# A minibinder and its interface with a Penicillium putative reverse transcriptase

The target was a putative reverse transcriptase from Penicillium, or possibly one domain of it: MKSTTLNLARSQAATSNDLPENVGRHVKRVDAALPGKHTRQLYDRLSWKEASVLAQLRTGMARLNGYLYRINAADTDQCACGQARETVEHFLFRCRKWTTQRIALLQCSQTHRGNLSFFLGGKSPSDNQQWTPNLEAVRASIRFAITTGRLDAT

The starting design was a minibinder of 81 residues: MKLSKEEAKFKFLDIFNEIMLSDQKKAKKLLEDLLEVLKRGKMYSAYYKVKKLVKKKVKEGESVSNIFVNHGKKILSFIEN

Backbone model:
Amino acid sequence: MKSTTLNLARSQAATSNDLPENVGRHVKRVDAALPGKHTRQLYDRLSWKEASVLAQLRTGMARLNGYLYRINAADTDQCACGQARETVEHFLFRCRKWTTQRIALLQCSQTHRGNLSFFLGGKSPSDNQQWTPNLEAVRASIRFAITTGRLDAT
Amino acid sequence: MKLSKEEAKFKFLDIFNEIMLSDQKKAKKLLEDLLEVLKRGKMYSAYYKVKKLVKKKVKEGESVSNIFVNHGKKILSFIEN
């Protein structure tokens, strides 16, 4: 059975302009290189679960209250931690619930800690033309999300 | 002001995370805040263990933010129990 998540990932590779406006803003902030062939590298070696996690984080269409509230699937956009809206950035870098799991994530780079594009395999505006995605950082972000269990459908 | 142990642990984790994301100047200031939270929470054993570890690693040349990333599991173990 073909995954809606994988189709969404391929939609990222095709164009960001076909996405809803607020999803388009998130995707463009994460990856200025879209559309681009680099997204194939991100997904080719991933399991079904890993690909789903990465697609959710890159699009912002994730099982997090920030998105779920917008689609009327949650009663609040706030994170259960009490600190802020539960956005992808909050989930990856700020939520105190996941500080233990985040240690391994931040070990991937001393200079890119907190950099959403770096950890999600996207090009930022400051990256040069020879930029390539850092697959180690991408895999660390996927492992972080899986370890938290937060994006699980259960 | 006094904090419950649970409130102190939440504030500790919040500050811990901010230290990991900060440059050296901000991380040093946040470290002072983190230690104060432990004292306010009456977590004196953790207070001294964190202080001792950080002092040792700074002497060995590590920045405060890198200490919390590279030795974070050990630091977190100090507030367990």
């Amino acid at each position: 059975m073909k995954s809606t998540t994988l189709n969404l990932a391929r939609s990222q590779a095709a164009t960001s302009n076909d996405l809803p406006e607020n999803v388009g803003r998130h995707v463009k902030r994460v990856d200025a290189a879209l559309p681009g062939k680099h997204t194939r590298q991100l997904y080719d070696r991933l399991s079904w679960k890993e690909a789903s996690v990465l697609a959710q984080l890159r699009t912002g269409m994730a099982r997090l209250n920030g998105y779920l509230y917008r689609i009327n699937a949650a009663d609040t956009d706030q994170c259960a931690c009490g600190q802020a809206r539960e956005t992808v950035e909050h989930f990856l870098f700020r939520c105190r619930k996941w500080t233990t799991q985040r240690i391994a994530l931040l070990q991937c780079s001393q200079t890119h800690r907190g950099n959403l594009s770096f950890f999600l395999g996207g090009k930022s505006p400051s990256d040069n033309q020879q930029w390539t995605p850092n697959l180690e950082a991408v895999r660390a972000s996927i492992r972080f999300a899986i370890t938290t269990g937060r994006l699980d459908a259960t | 002001m006094k904090l419950s142990k649970e409130e102190a642990k939440f504030k500790f984790l919040d500050i811990f995370n901010e230290i990991m994301l900060s440059d050296q100047k901000k991380a040093k200031k946040l470290l002072e805040d983190l230690l104060e939270v432990l004292k306010r929470g009456k977590m004196y054993s953790a207070y001294y263990k964190v202080k001792k570890l950080v002092k040792k690693k700074v002497k060995e040349g590590e920045s405060v933010s890198n200490i919390f990333v590279n030795h974070g599991k050990k630091i977190l173990s100090f507030i367990e129990n």

The site on the target combined helical residues (Phe93, Arg94, Thr99, Thr100, Arg102, Ile103, Leu106 and Gln107) with loop residues such as Gln83, Arg96, Gln110 and Arg113. All complexes described here were modelled, and the binding outcomes were predicted from them rather than measured.

On the binder's helix 1, Phe10 lay against target Arg96, Asp14 and Glu18 formed salt bridges to target Arg96 and Arg94, and Asn17 supplied hydrogen bonds. Leu13, Phe16, Met20 and Leu21 added a nonpolar face. On the binder's helix 4, Asn66 and Val69 met the target between Leu106 and Arg113, while Leu76 rested on target Thr100. Each variant was built on the best design so far, which at first was the starting design.

## Binder Met20, Asn66 and their surroundings

The predicted affinity conferred by M20F and L76D fell far below that of the starting design. Binder Met20 had covered target Ile103 and Leu106, and binder Leu76 had met target Thr100. The variant could not be placed reliably, so its contacts were unknown. A rigid ring may have fitted poorly where a flexible methionine had been, or aspartate may have brought charge to a spot suited to hydrocarbon. Neither substitution was kept.

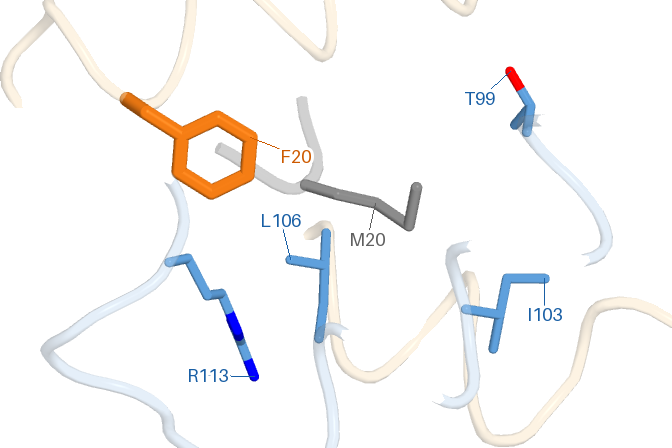
M20F is overlaid on the earlier design's pose, with the old side chain in gray, the new one in orange and target Thr99, Ile103, Leu106 and Arg113 in blue. Only one of the repeated predictions is pictured each time, with dashes for its possible hydrogen bonds; the description keeps to bonds found in a majority of the models.

With N66H, predicted binding moved sharply downward. Binder Asn66 had leaned on target Gln110 and hydrogen bonded to target Arg113. Histidine stayed against Gln110 and bonded to it instead, while the backbone of binder Met20 picked up a hydrogen bond to Arg113. The new bonds apparently did not replace the one asparagine had made from helix 4, and Asn66 stayed.

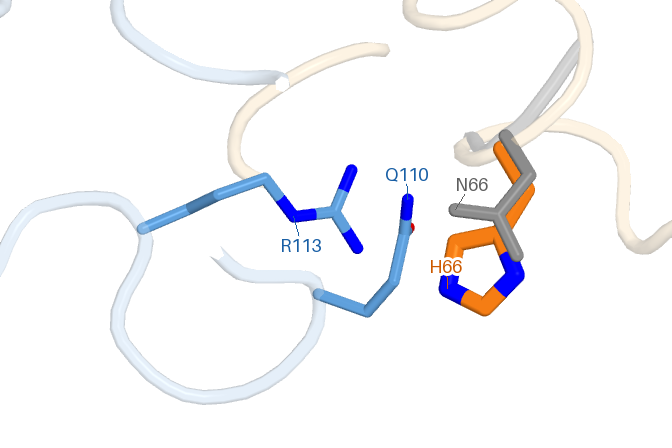
N66H is shown with target Gln110 and Arg113.

The combination of L13I, E18D and M20E made the binder's predicted hold much looser. Binder Leu13 had touched target Thr99, Glu18 had paired with target Arg94, and Met20 had covered target Ile103 and Leu106. No dependable complex emerged, and the variant was discarded. A carboxylate facing that nonpolar patch was a plausible cause, although the shorter reach of aspartate or the branching of isoleucine near the backbone could also have contributed.

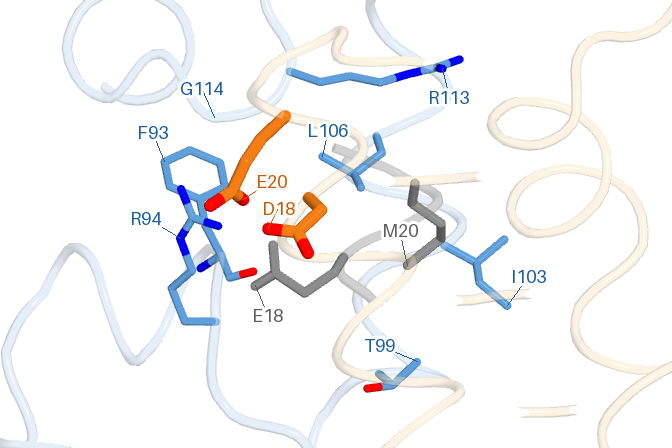
M20E and E18D are overlaid on the earlier pose, near target Phe93, Arg94, Ile103 and Leu106.

The binder was next changed by N66R, and what followed was a large impairment in predicted binding. Arginine preserved the contact with target Gln110 but lost the hydrogen bond to target Arg113, and it brought a positive charge near that positive side chain. Histidine had lost the same bond, which strengthened the inference that it mattered. Asn66 was again retained.

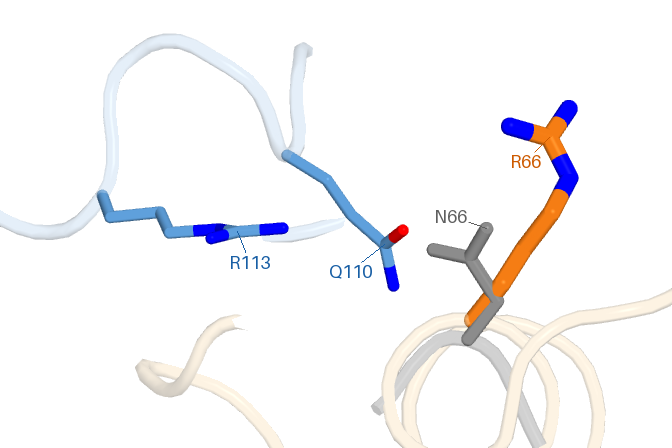
N66R is shown beside target Gln110 and Arg113.

## The helix 1 face of the binder

D14E with N17D appeared to compromise predicted binding severely. Binder Asp14 had engaged target Gln83 and Arg96, while binder Asn17 had hydrogen bonded to target Arg102 and the backbone of target Phe93. The variant had no trustworthy placement and was dropped. Glutamate keeps the charge of aspartate but extends it by a carbon, which may have spoiled the geometry. Aspartate, for its part, lacks the hydrogen bond donor of the asparagine side chain.

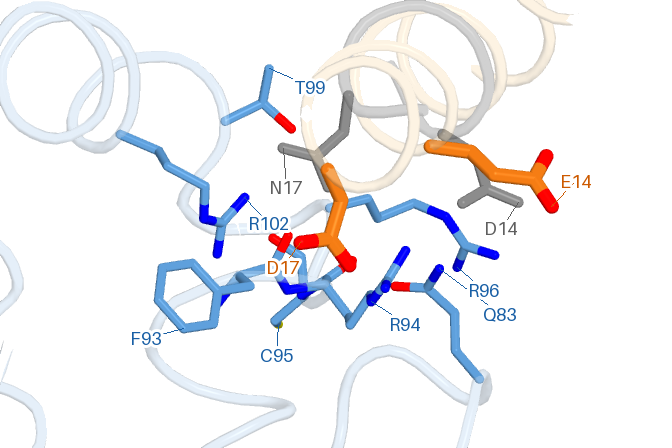
N17D and D14E are overlaid on the earlier pose, among target Gln83, Phe93, Arg96, Thr99 and Arg102.

F10Y, D14E and L21Q were made together, and the predicted outcome was a steep decline. Binder Phe10 and Asp14 had both met target Arg96, and binder Leu21 had nestled among target Phe93, Arg94, Leu106 and Arg113. How the variant sat was uncertain, and it was not kept. A polar amide in the leucine's niche could have been costly, but D14E had now appeared in two poor variants and was also a suspect.

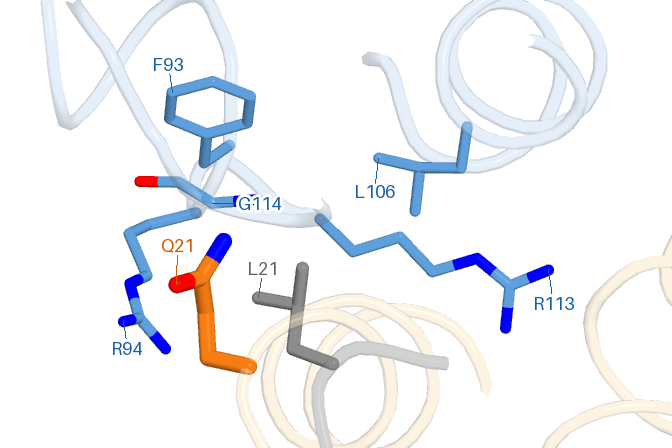
L21Q is overlaid on the earlier pose, with target Phe93, Arg94, Leu106, Arg113 and Gly114.

The computed affinity with F10H, E18L and N70D trailed the starting design by a wide margin. Binder Phe10 had lain along target Arg96, Glu18 had paired with target Arg94, and Asn70 had only grazed target Gln107. Leucine cannot form a salt bridge, and histidine offers less nonpolar surface than phenylalanine. Without a credible complex these remained possible explanations only, and all three substitutions were set aside.

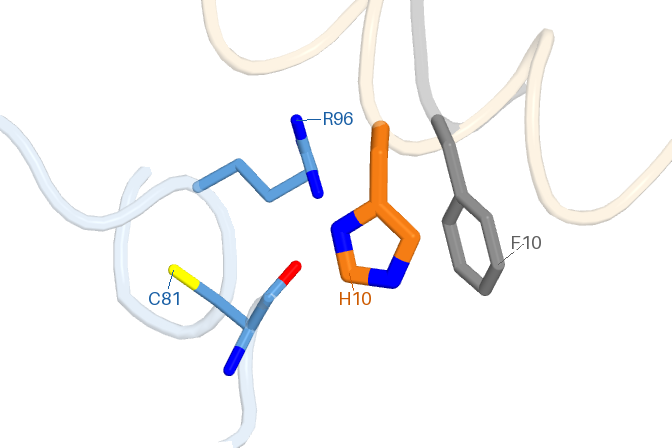
F10H is overlaid on the earlier pose, next to target Cys81 and Arg96.

With F16I, predicted binding moved in no clear direction. Binder Phe16 had spanned target Thr99 and Ile103, whereas the smaller isoleucine only brushed Thr99. The hydrogen bond from binder Asp14 to target Gln83 also disappeared. These losses seemed to cost little, a reminder that a visible contact need not be an essential one. With nothing gained, Phe16 remained.

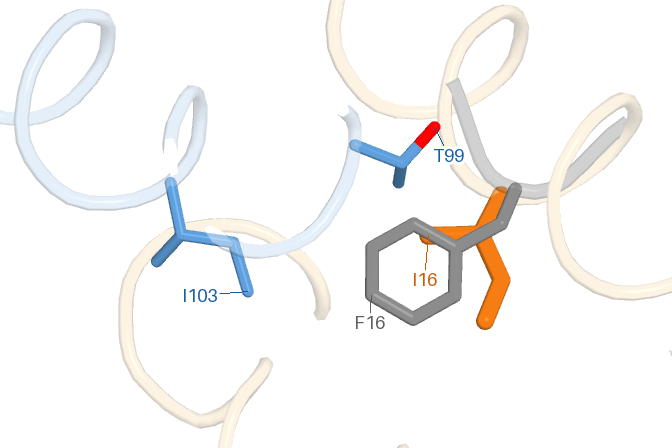
F16I is shown with target Thr99 and Ile103.

## Binder helix 4 and the middle of helix 1

V69L with K73R greatly loosened the binder's modelled hold. Binder Val69 had fitted against target Leu106, Gln107 and Arg113, with its backbone hydrogen bonded to Gln107. Leucine still touched Gln107 but lost the bond and the other contacts. At binder position 73, lysine and arginine alike only skimmed target Ile103. Binder Asn17 also lost its packing against target Arg102, as did binder Asn66 against target Gln110. The longer leucine may have shifted the interface, though it was not tested alone, and the pair was dropped.

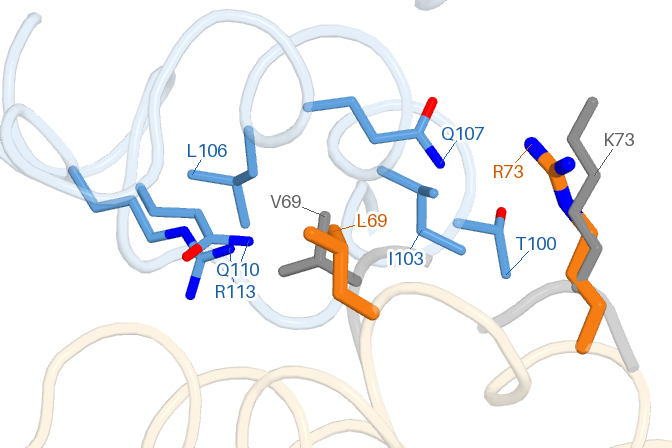
V69L and K73R are shown with target Ile103, Leu106, Gln107, Gln110 and Arg113.

When the binder was changed by S65Q, a severe impairment of predicted binding followed. Binder Ser65 had made only glancing contact with target Arg113, and the variant could not be positioned with confidence. The contacts did not explain so large an effect. Serine was retained.

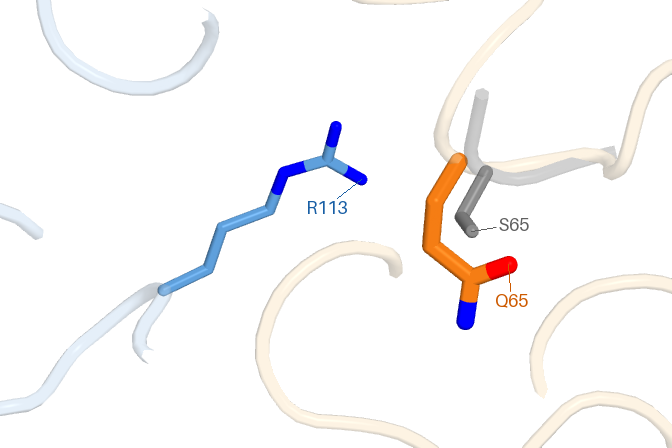
S65Q is overlaid on the earlier pose, beside target Arg113.

D14L, S65Y and K73Y together appeared to weaken computed binding greatly. Leucine could reproduce neither the salt bridge from binder Asp14 to target Arg96 nor its hydrogen bond to target Gln83. The tyrosines put large rings where binder Ser65 and Lys73 had scarcely reached target Arg113 and Ile103. Either lost polar contacts or crowding could have been responsible, but there was no reliable complex to inspect, and the variant was abandoned.

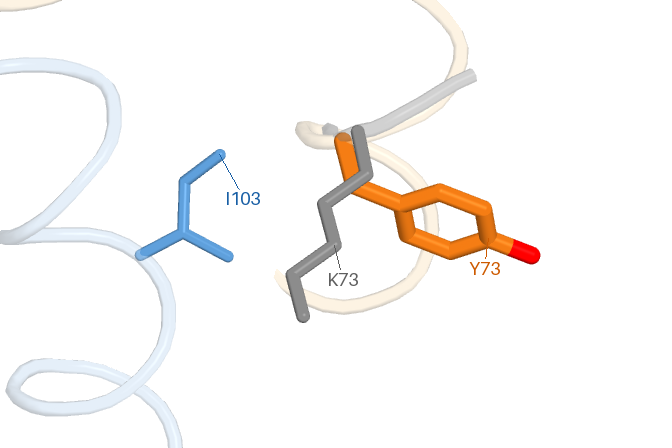
K73Y is overlaid on the earlier pose, beside target Ile103.

N17D and V69P were introduced together, and the predicted outcome was essentially no change. Binder Asp17 gave up the bond to the backbone of target Phe93, but formed a salt bridge with target Arg102 and both touched and hydrogen bonded to target Thr99. Binder Pro69 kept the backbone bond to target Gln107 and the contact with target Arg113, while losing the valine's other packing. Elsewhere, binder Met20 reached target Arg102, the backbone of binder Ser65 bonded to target Arg113, and binder Leu21 left target Leu106.

Gains and losses may have balanced, and the starting design remained the best design so far. The tolerance of Asp17 here hinted that D14E had been the greater burden in their earlier pairing.

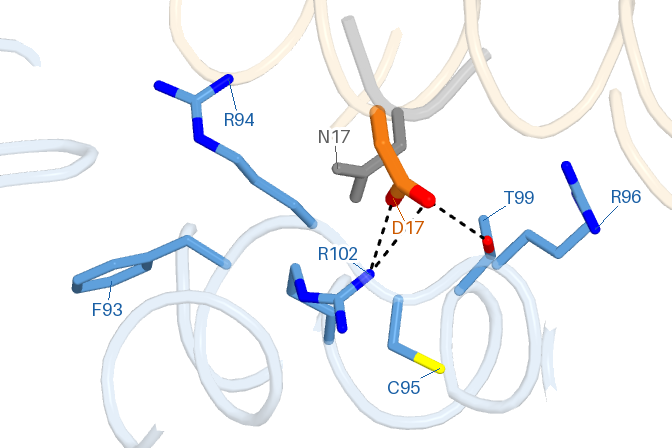
N17D is shown among target Phe93, Arg94, Thr99 and Arg102.

## Around target Arg96, Thr100 and Gln107

The predicted affinity conferred by F10Y and L76I exceeded that of the starting design. Binder Tyr10 touched target Arg96 more lightly than phenylalanine had, and binder Ile76 sat against target Thr100 as leucine had. These contacts offered no evident reason for the gain, and neither substitution could be credited alone. Both were carried forward in the new best design so far.

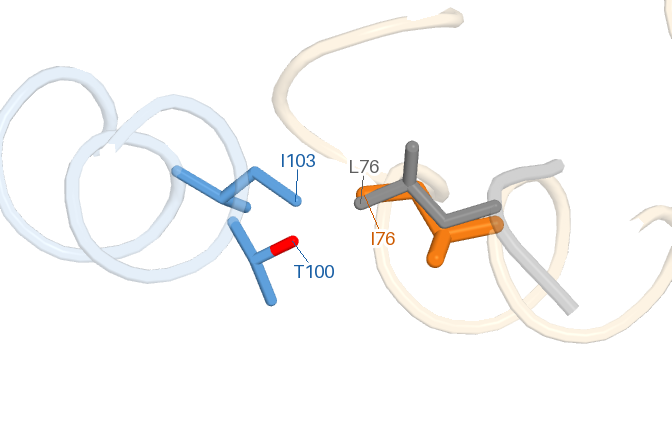
L76I is shown with target Thr100 and Ile103.

Adding N17H and V69E to that design sent predicted binding steeply downward. Binder Asn17 had fitted against target Thr99 and Arg102, bonding to Arg102 and the Phe93 backbone, while binder Val69 had lain among target Leu106, Gln107 and Arg113. The variant gave no convincing complex and was discarded. The histidine ring may have been too bulky, or glutamate too long and polar for the valine's place, despite the arginine nearby.

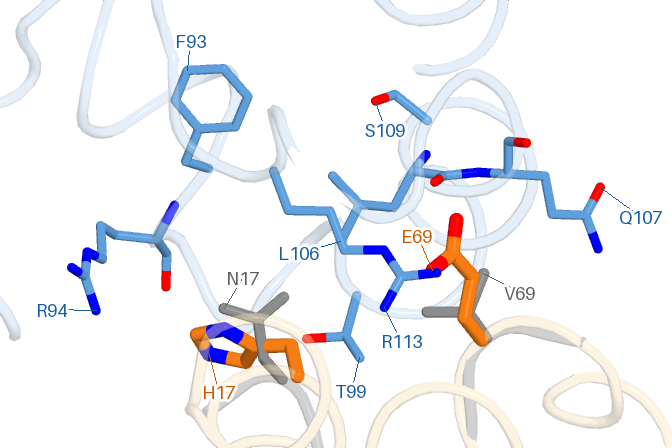
N17H and V69E are overlaid on the earlier pose, with target Phe93, Thr99, Leu106, Gln107 and Arg113.

Y10E, Q24N and K28M together tightened the binder's predicted hold. Where binder Tyr10 had only brushed target Arg96, Glu10 lay against it and formed a salt bridge. Glutamate suits an arginine because its methylene groups can rest along the side chain while its carboxylate meets the positive tip. Binder positions 24 and 28, on helix 2, had no persistent target contact before or after. The salt bridge was thus the most visible explanation, although effects on the binder's own fold could not be excluded. All three substitutions entered the best design so far.

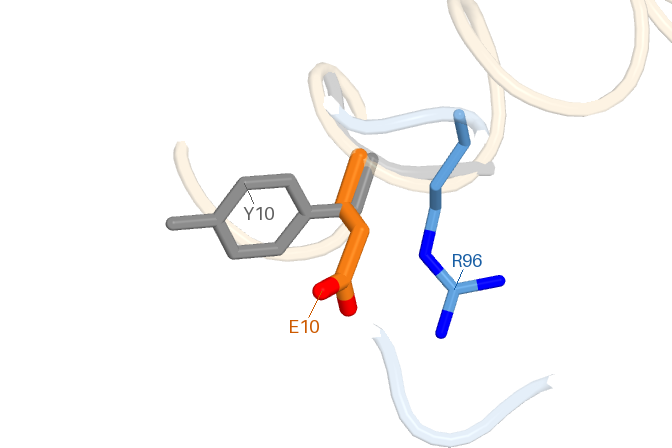
Y10E is shown with target Arg96.

The binder was then changed by N66T and V69S, and a large predicted impairment followed. Binder Thr66 touched and hydrogen bonded to target Gln110 but lacked the asparagine's bond to target Arg113, which bonded to the backbone of binder Met20, as it had with N66H. Binder Ser69 kept the backbone bond to target Gln107 but none of the valine's packing. The backbone of binder Leu13 also lost a hydrogen bond to target Thr99. Either substitution could have weakened the anchoring of helix 4, and neither was kept.

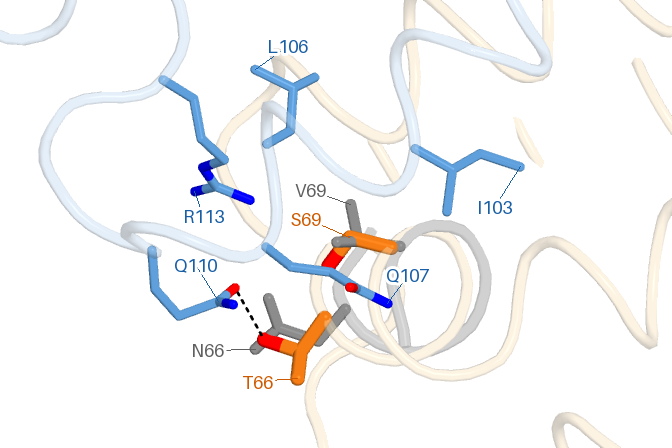
V69S and N66T are shown with target Ile103, Leu106, Gln107, Gln110 and Arg113.

## Nonpolar contacts at binder positions 76 and 21

I76L, which restored the original residue, appeared to boost predicted binding. By this stage binder Ile76 only skimmed target Thr100 and Ile103, whereas leucine settled against target Thr99 and Thr100. Helix 1 adjusted too. Binder Asn17 gained a hydrogen bond to target Thr99 while losing its bond to the target's Phe93 backbone and its packing against Arg102. Binder Met20 came against that arginine, and the backbone of binder Leu13 lost its bond to Thr99.

Leucine branches farther from the backbone and generally suits helices better than isoleucine, which may have improved the fit. The result hinted that L76I had not driven the earlier gain, although the surrounding sequence had since changed. This variant became the best design so far.

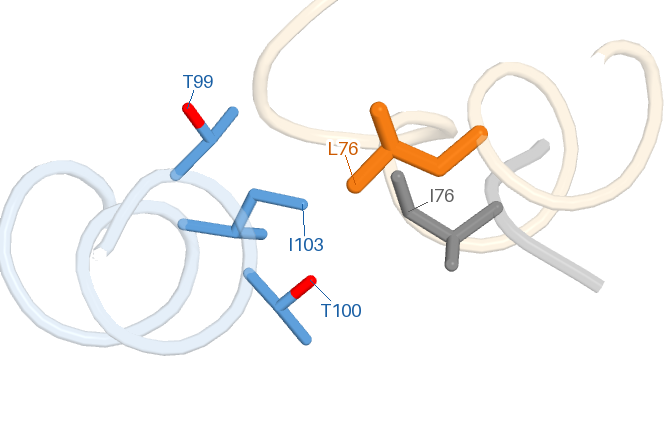
I76L is shown with target Thr99, Thr100 and Ile103.

L21V was made on that design, and the predicted outcome was little or no change. Binder Leu21 had contacted target Phe93, Arg94, Leu106 and Arg113. Valine kept Phe93 and Arg113, lost the others and added target Gly114. Meanwhile binder Asn17 came against target Arg94, and binder Met20 against target Ile103. Those neighbors may have compensated for the smaller side chain, but with no advantage from valine, Leu21 stayed.

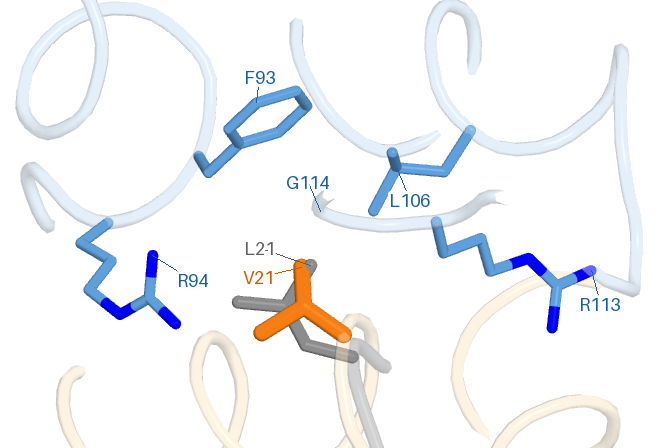
L21V is shown with target Phe93, Arg94, Leu106, Arg113 and Gly114.

## The interface as a whole

The best design overall was the one produced by I76L: MKLSKEEAKEKFLDIFNEIMLSDNKKAMKLLEDLLEVLKRGKMYSAYYKVKKLVKKKVKEGESVSNIFVNHGKKILSFIEN

It differed from the starting design by F10E, Q24N and K28M. Its predicted binding was far better, and its interface was modelled with confidence.

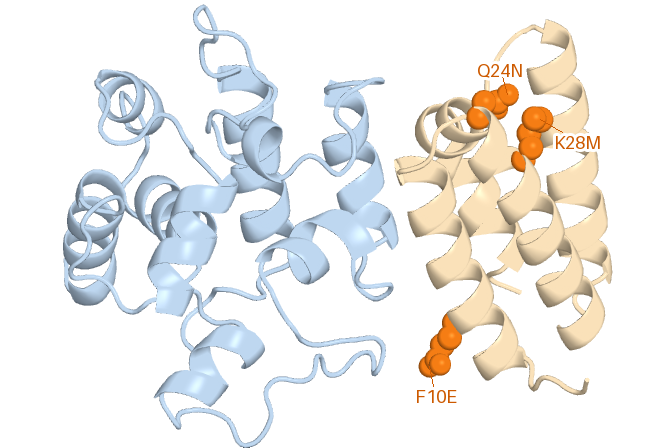
The whole final complex is shown with the target in pale blue, the binder in pale orange and the side chains that differ from the start as orange spheres.

The predictions favored a binder that met the target's arginines with acids or small amides. On binder helix 1, that meant Glu10 and Asp14 at target Arg96, Glu18 at target Arg94, and Asn17 between target Thr99 and Arg102, where aspartate was also tolerated alongside V69P. On helix 4, the clearest preference was for Asn66 bonded to target Arg113, since histidine and arginine each fared far worse as single substitutions.

They also favored nonpolar binder side chains of suitable shape: Met20 and Leu21 around target Leu106, compact Val69 beside target Gln107 and Arg113, Leu13 on target Thr99, and leucine rather than isoleucine at position 76 against target Thr99 and Thr100. Binder positions 16 and 21 each accepted a smaller hydrophobic residue. The predictions argued against glutamine at binder position 65. With less certainty, because the substitutions came in groups, they also argued against replacing Asp14 or Glu18, adding bulk at 17, 20 or 69, and putting polar or charged side chains at 20, 21, 69 or 76.